# A minibinder against a Parcubacteria nuclease domain

The most distinctive residue of this site was a phenylalanine on a target loop, surrounded by side chains from the binder's helices 4 and 5. The target was a Phage-Barnase-EndoU-ColicinE5/D-RelE like nuclease 2 domain-containing protein from the Parcubacteria group, possibly just one domain of it.

Target sequence: MFDNNTHCPYYWIKERFVSPFGTIELTAEREKHIVLFHPEVRGQRKHVNATLAEPEVIRRSRFDPKVFILYRMISQGKYLAVVVKTNHRNFILTAYLTRNIQQS

Starting minibinder, 91 residues: DEEREYERLADLVVEYARELVRRAPNDEELVYRALSKVAEGADPRYLVILARKLLEVAANYALMIFERAHREAPDSPEARRVYRRIVDALQ

Predicted complex (target, then binder):
């Protein structure tokens, strides 16, 4: 039987990012989700890094006051949105490309 | 009745998802693709109901469905409760 500290590949921290909220973690499970559901983000790791480190817009989720959406323009009229849960451990929930920023 | 119909349809999708997991327990991509097809063009109100019910199967599938609602659905107490339950389960 595996435990979470040694043999749990889906919960393994794959990468850590600097952000205004502190360190943001990306687990292997979250990366798999993002790649499967938002394949357009697959080649955008530099933009994920930049969006978390220097977001152009930060919005609080309409649905959870501890969830934030960080946006940065990556090409004309197109933003990378990185959705993060902030609490004791900050982690990426999902990411996607969009032409629209959530209002307020 | 519209909400009742959404509940009934969501129950069918949940049973479908459970069956896919039983038949191919190591093929998460199959389940993701099937649920993605279900979500195509679907009403955001239906997707919130579906996400709530899919949480009984797996939080990851529930989040996948809720992501469309996250961008498109009207804010509501139900949507907030569903989303918070999903996010809390994804520790």
């Amino acid at each position: 039987m595996f435990d979470n500290n040694t043999h749990c590949p889906y919960y393994w921290i794959k990468e850590r990012f600097v952000s205004p909220f502190g360190t943001i973690e990306l687990t292997a499970e979250r990366e798999k989700h993002i790649v499967l559901f938002h394949p357009e983000v697959r080649g955008q790791r530099k933009h994920v890094n930049a969006t978390l480190a220097e977001p152009e817009v930060i919005r609080r989720s309409r649905f959870d006051p501890k969830v934030f959406i960080l946006y940065r323009m990556i090409s004309q009229g197109k933003y990378l949105a990185v959705v993060v849960k902030t609490n004791h451990r900050n982690f990426i929930l999902t990411a996607y490309l969009t032409r629209n920023i959530q209002q307020s | 009745d519209e909400e009742r119909e959404y509940e009934r349809l969501a129950d069918l999708v949940v049973e479908y998802a459970r069956e896919l997991v039983r038949r191919a327990p190591n093929d998460e991509e199959l389940v993701y693709r099937a649920l993605s097809k279900v979500a195509e063009g679907a009403d955001p109100r239906y997707l919130v109901i579906l996400a709530r019910k899919l949480l009984e199967v797996a939080a990851n599938y529930a989040l996948m469905i809720f992501e469309r609602a996250h961008r498109e659905a009207p804010d509501s107490p139900e949507a907030r409760r569903v989303y918070r339950r999903i996010v809390d389960a994804l520790q």

That phenylalanine was target F63. Binder helix 4 also reached target H33, F37, H38 and T94, while helix 2 met target K32 and L36. All structures and changes in binding described here were computed, not measured. Each variant was built on, and compared with, the best design so far, called the baseline.

## Helices 4 and 5

L63A shortened a helix 4 leucine that only grazed target R30, H33 and L93. The mutant's predicted binding was greatly diminished. It could not be placed reliably on the target. Light as its contacts were, the leucine may have filled space or supported the helix in a way that a methyl group could not.

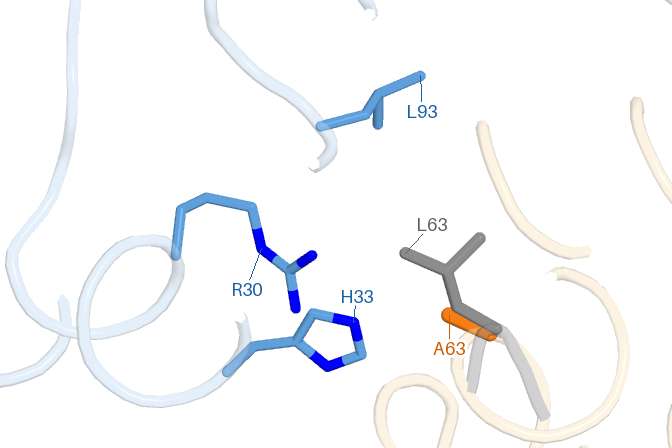
L63A laid onto the earlier design's pose, with the old side chain gray, the new one orange and target R30, H33 and L93 blue. Each close-up shows one of several predicted models, with close polar atoms joined by dashes; the discussion ignores those that don't recur across predictions.

L63I/R84E changed the same leucine along with a helix 5 arginine that hydrogen-bonded to the backbone of target F63 and lay against target D64. In silico, the pair lowered affinity sharply. No dependable complex emerged. A glutamate beside D64 could be repelled, and β-branched isoleucine suits a helix less well than leucine, so either could have been responsible.

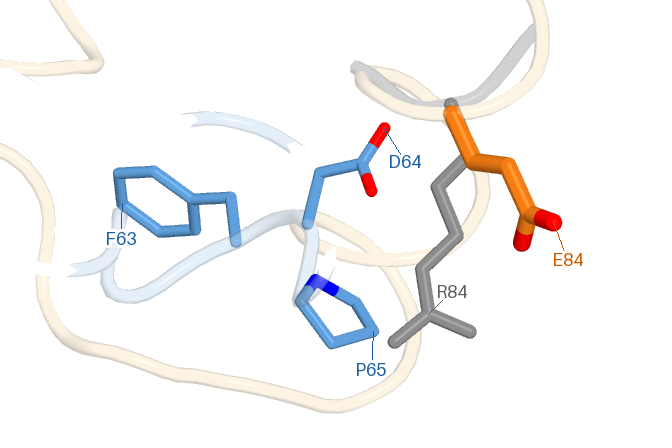
R84E with target F63, D64 and P65.

R80Y replaced another helix 5 arginine, which rested on target F63 and hydrogen-bonded to the backbone of target R62. With R80Y, the design ranked far below the baseline in predicted binding. Its position on the target became uncertain, perhaps because a rigid ring could not follow the loop as the flexible arginine had.

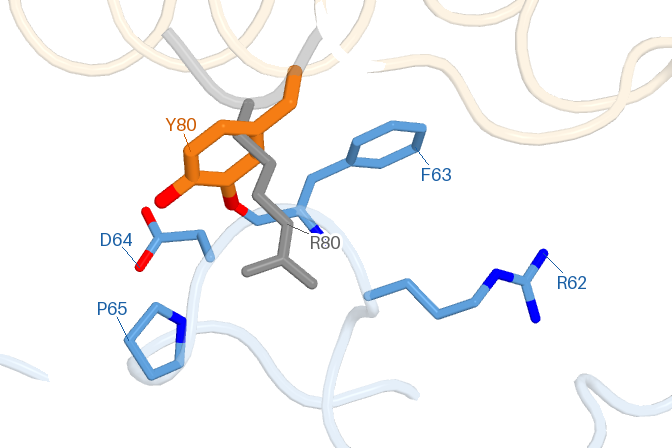
R80Y with target R62, F63, D64 and P65.

## Helices 1 and 2

E5R reversed a charge on helix 1, at a position with no persistent target contact. The models suggested that it made the binder far more potent at binding the target, and it became the baseline. The arginine made no lasting contact either, and binder N60 lost its hydrogen bonds to target E29 and R30, so the contacts did not explain the gain. An indirect effect on the binder's fold was possible.

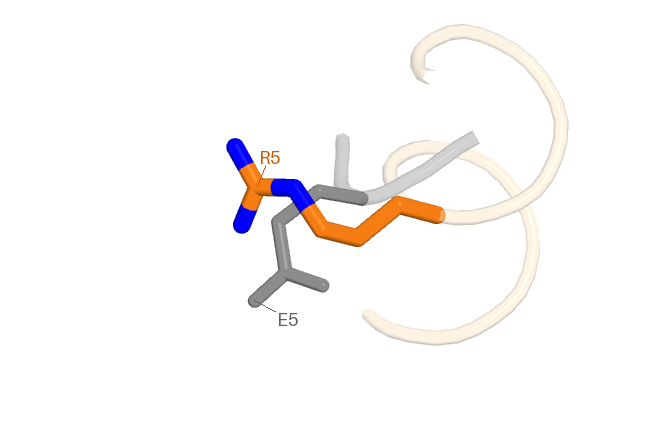
E5R, with no target residue near enough to be drawn.

E28I put a hydrophobic side chain on helix 2 in place of a glutamate that formed a salt bridge with target K32. Modelled binding of this mutant was much weaker. No convincing arrangement of the complex was found. Isoleucine offers a lysine neither a charge nor a hydrogen-bond acceptor, which probably left K32 without a polar partner.

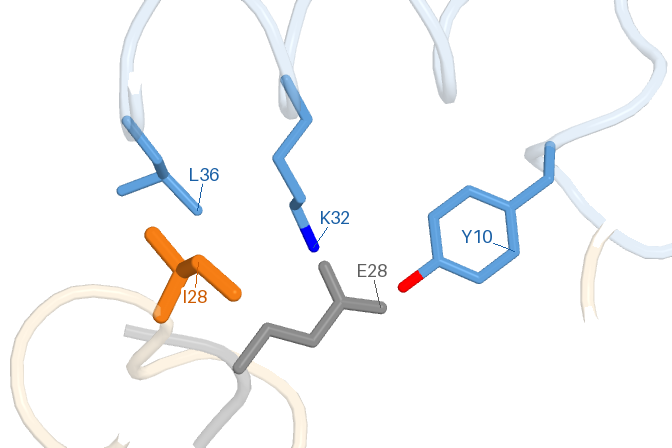
E28I laid onto the earlier design's pose, with target Y10, K32 and L36.

## Between the target's helical patch and its F63 loop

E67Q altered a helix 4 glutamate that hydrogen-bonded to target H38 and T94 and sat against the latter. By computation, it should lower affinity severely. The binder no longer had a well-defined placement. Glutamine is nearly the same size but is neutral and trades an acceptor oxygen for a donor group, so the site seemed to need the carboxylate itself.

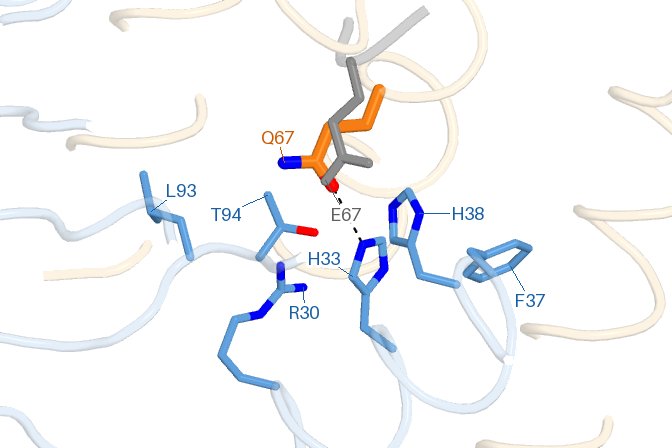
E67Q with target H33, F37, H38 and T94 among the surrounding residues.

N60P replaced a helix 4 asparagine that by then only brushed target E29, R30 and H33. With N60P, predicted binding ranked alongside the baseline, and the substitution was not kept. The proline lay against target H33. Proline usually strains a helix, so either the cost was small here or the new packing offset it.

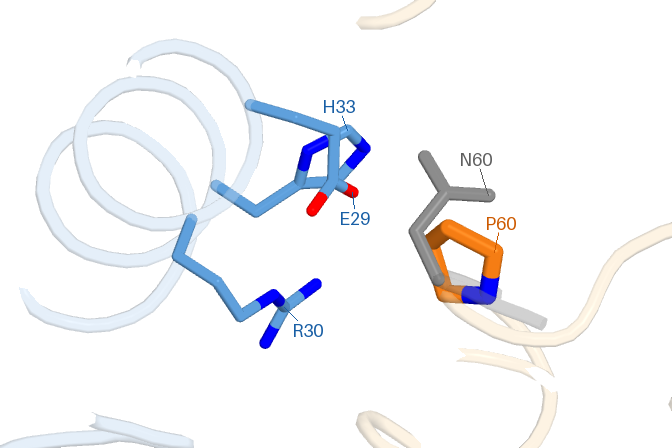
N60P with target E29, R30 and H33.

R80Y was tried again, now on the E5R baseline, where the arginine simply leaned on target F63. It was predicted to leave the binder far less potent. Once more the complex could not be modelled with confidence. Since the arginine lacked its earlier hydrogen bond in this baseline, shape or charge seemed the likelier explanation.

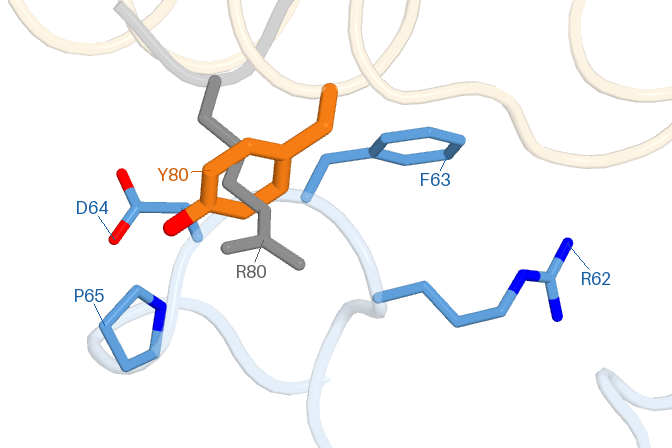
R80Y beside target R62, F63, D64 and P65.

N60Y/D88E enlarged the asparagine near target E29, R30 and H33, and lengthened a helix 5 aspartate that was salt-bridged to target K85. The double mutant's computed binding was greatly diminished. It settled into no trustworthy pose. Tyrosine may have been too bulky where proline had fitted, or glutamate may have misplaced the charge; neither was tested alone.

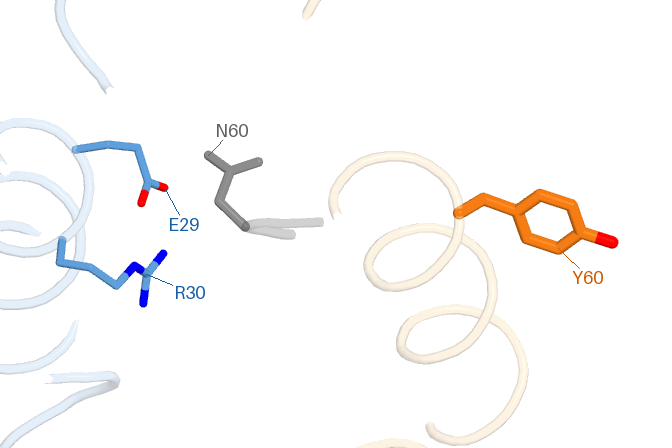
N60Y laid onto the earlier design's pose, with target E29 and R30.

S36G/F66D changed a helix 2 serine with no consistent target contact and a helix 4 phenylalanine that packed against target F63. In silico, affinity fell steeply. The binding geometry was left unresolved. A carboxylate is a poor substitute for a ring beside an aromatic partner, but glycine could also have loosened helix 2, and the two effects could not be separated.

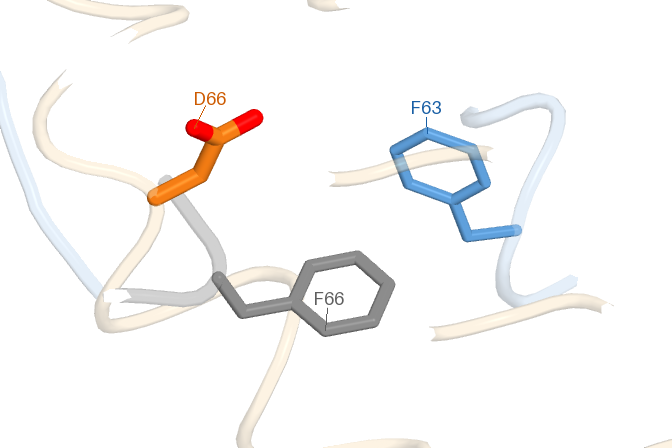
F66D with target F63.

R80E reversed the charge of the helix 5 arginine lying on target F63. With R80E, the design was expected to rank far below the baseline as a binder. The glutamate still touched F63, so contact alone did not account for the drop. Taken with the tyrosine results, this suggested a need for arginine's long reach, its positive charge near target D64, or both.

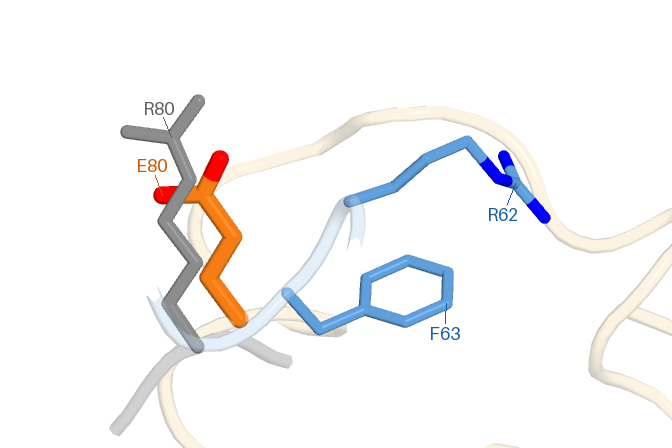
R80E with target R62 and F63.

R71K/P74V altered the end of helix 4 and the following loop. Binder R71 lay against target N100 and hydrogen-bonded through its own backbone to target R62, while binder P74 skimmed target F63. The pair was predicted to make the binder much less potent. The lysine held no stable contact, and the valine still only skimmed F63. Binder A73 lost its backbone hydrogen bond to target R62, although binder N60 regained a bond to target E29. Either substitution may have shifted the turn that presented the binder's backbone to R62.

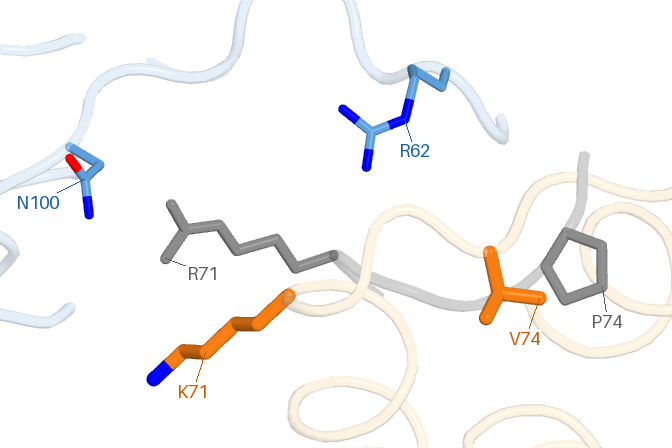
R71K/P74V with target R62 and N100.

## Around the F63 loop and the neighbouring strands

H70Y/Y83F exchanged two rings. On helix 4, H70 touched target F63 and bonded through its backbone to target R62; on helix 5, Y83 packed against target F63, D64 and V67. The mutant's predicted binding was enhanced, and both substitutions joined the baseline. Y70 kept the histidine's contacts, reached target I69, and added hydrogen bonds to target S61, Q102 and the backbone of R62. F83 packed as the tyrosine had, and binder N60 regained its bonds to target E29 and R30. The longer, hydroxyl-tipped side chain at 70 offered a plausible reason, though no variant isolated it.

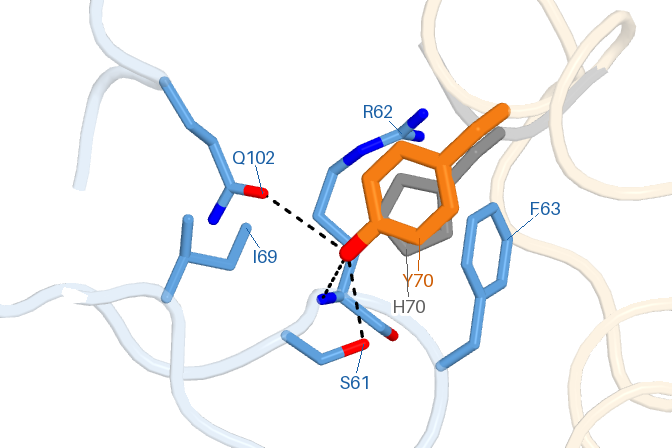
H70Y with target S61, R62, F63, I69 and Q102.

A79H enlarged a helix 5 alanine that sat against target F63. In silico, it reduced affinity by a wide margin. The histidine still met F63, so no lost contact explained the result. A larger, more polar side chain probably crowded the ring where a methyl group had fitted.

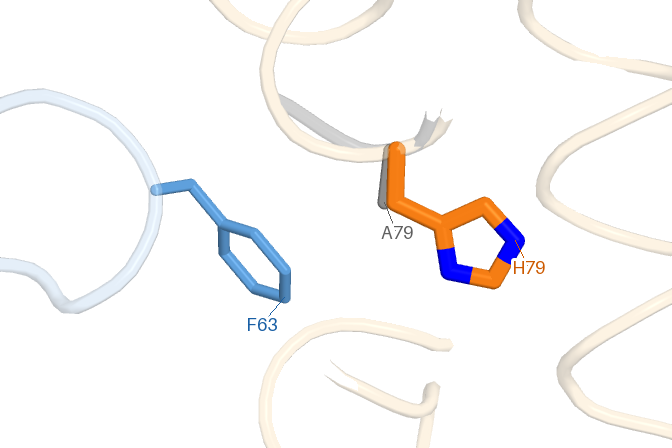
A79H with target F63.

L63F placed a ring at binder position 63, where the leucine made only glancing contact with target R30 and L93. With L63F, the design ranked above the baseline in predicted binding and replaced it. The new phenylalanine packed against target H33, L93 and T94. Binder D88 gained a salt bridge to target K85 and binder L90 met target F91, while binder N60 lost its hydrogen bonds to target E29, R30 and H33. The ring probably filled a gap between the target's helix and strand that leucine had only partly occupied, consistent with the loss on shortening it to alanine.

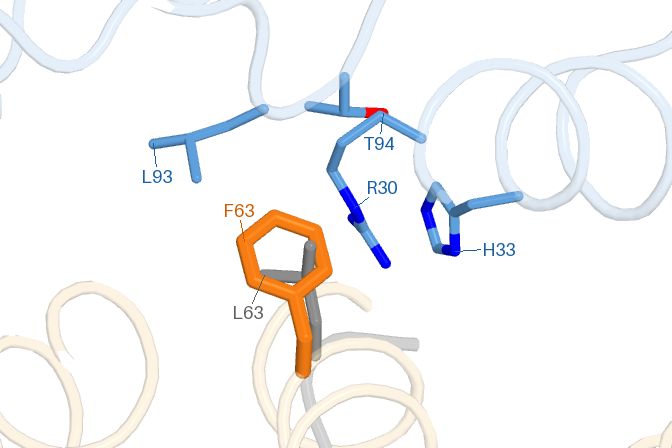
Binder L63F with target R30, H33, L93 and T94.

## Helices 2 and 5

E29S shortened a helix 2 glutamate that rested on target L36. The models left the binder about as potent as the baseline, which stayed unchanged. The serine made no sustained contact, suggesting that the glutamate's packing had contributed little, perhaps because binder Y32 also covered L36.

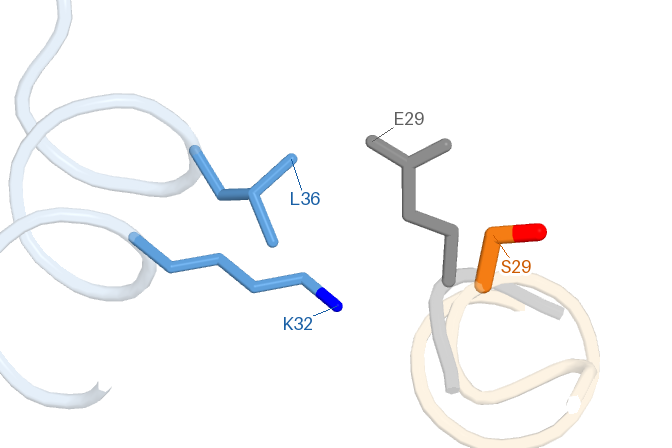
Binder E29S with target K32 and L36.

F83T removed the helix 5 ring that lay across target F63, D64 and V67. Computed binding of the mutant was greatly diminished. It found no reliable seat on the target. Tyrosine and phenylalanine had both covered this surface, whereas small, β-branched threonine probably could not span it.

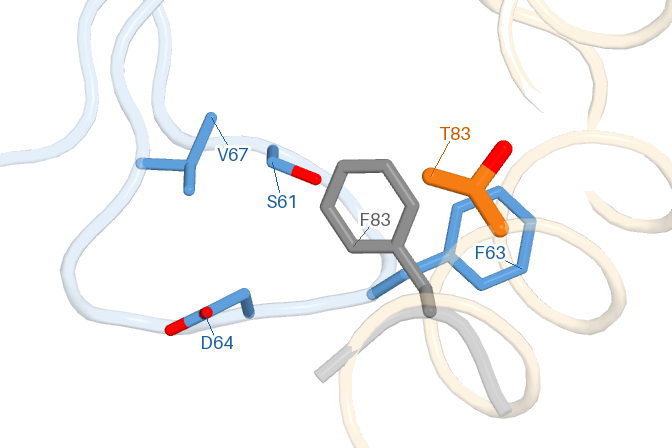
F83T laid onto the earlier design's pose, with target S61, F63, D64 and V67.

E28Q neutralised the helix 2 glutamate, which formed a salt bridge with target K32 and both touched and hydrogen-bonded to target Y10. In silico, affinity was essentially unaltered, and the baseline was retained. The glutamine lost the Y10 contacts but hydrogen-bonded to K32. Set beside E28I on an earlier baseline, this suggested that a polar partner for the lysine mattered more than a full charge.

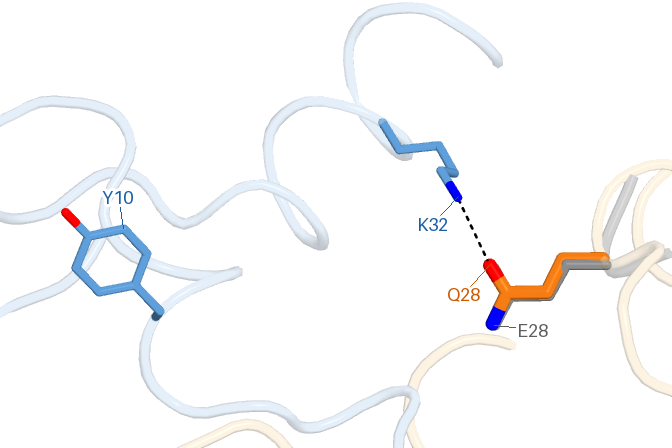
E28Q with target Y10 and K32.

## The interface as a whole

The best design was E5R/L63F/H70Y/Y83F. It was predicted to bind far better than the starting design, with a confidently modelled interface.

Final sequence: DEERRYERLADLVVEYARELVRRAPNDEELVYRALSKVAEGADPRYLVILARKLLEVAANYAFMIFERAYREAPDSPEARRVFRRIVDALQ

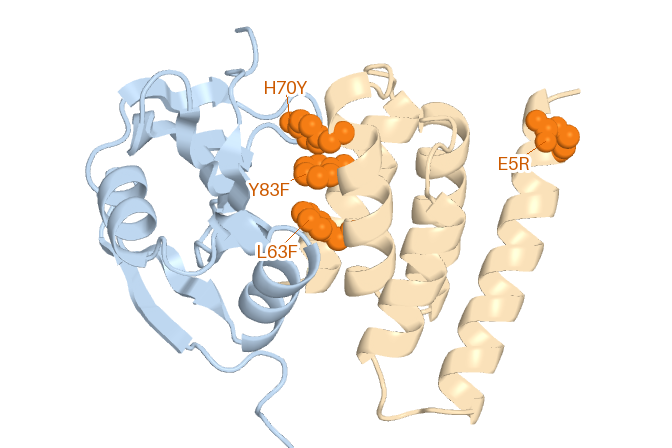
The whole final complex, with the target pale blue, the binder pale orange and the side chains of E5R/L63F/H70Y/Y83F as orange spheres.

The predictions favored a binder that enclosed target F63, with an aromatic ring at 83, a small alanine at 79 and arginine at 80. Phenylalanine at 66, tyrosine at 70 and an undisturbed turn from 71 to 74 were also favored, though that evidence came from paired substitutions. Against the target's helix and strand, the models preferred phenylalanine at binder position 63 and a carboxylate at 67 for target H38 and T94. Position 28 needed a polar partner for target K32, either glutamate or glutamine. Arginine at 5 helped greatly, for reasons the contacts did not reveal.

Binder position 29 tolerated serine, and 60 tolerated proline. The changes to avoid, on these predictions, were shrinking binder residue 63 or 83, putting histidine's bulk at 79, neutralising 67, making 28 hydrophobic, and replacing the arginine at 80 with tyrosine or glutamate.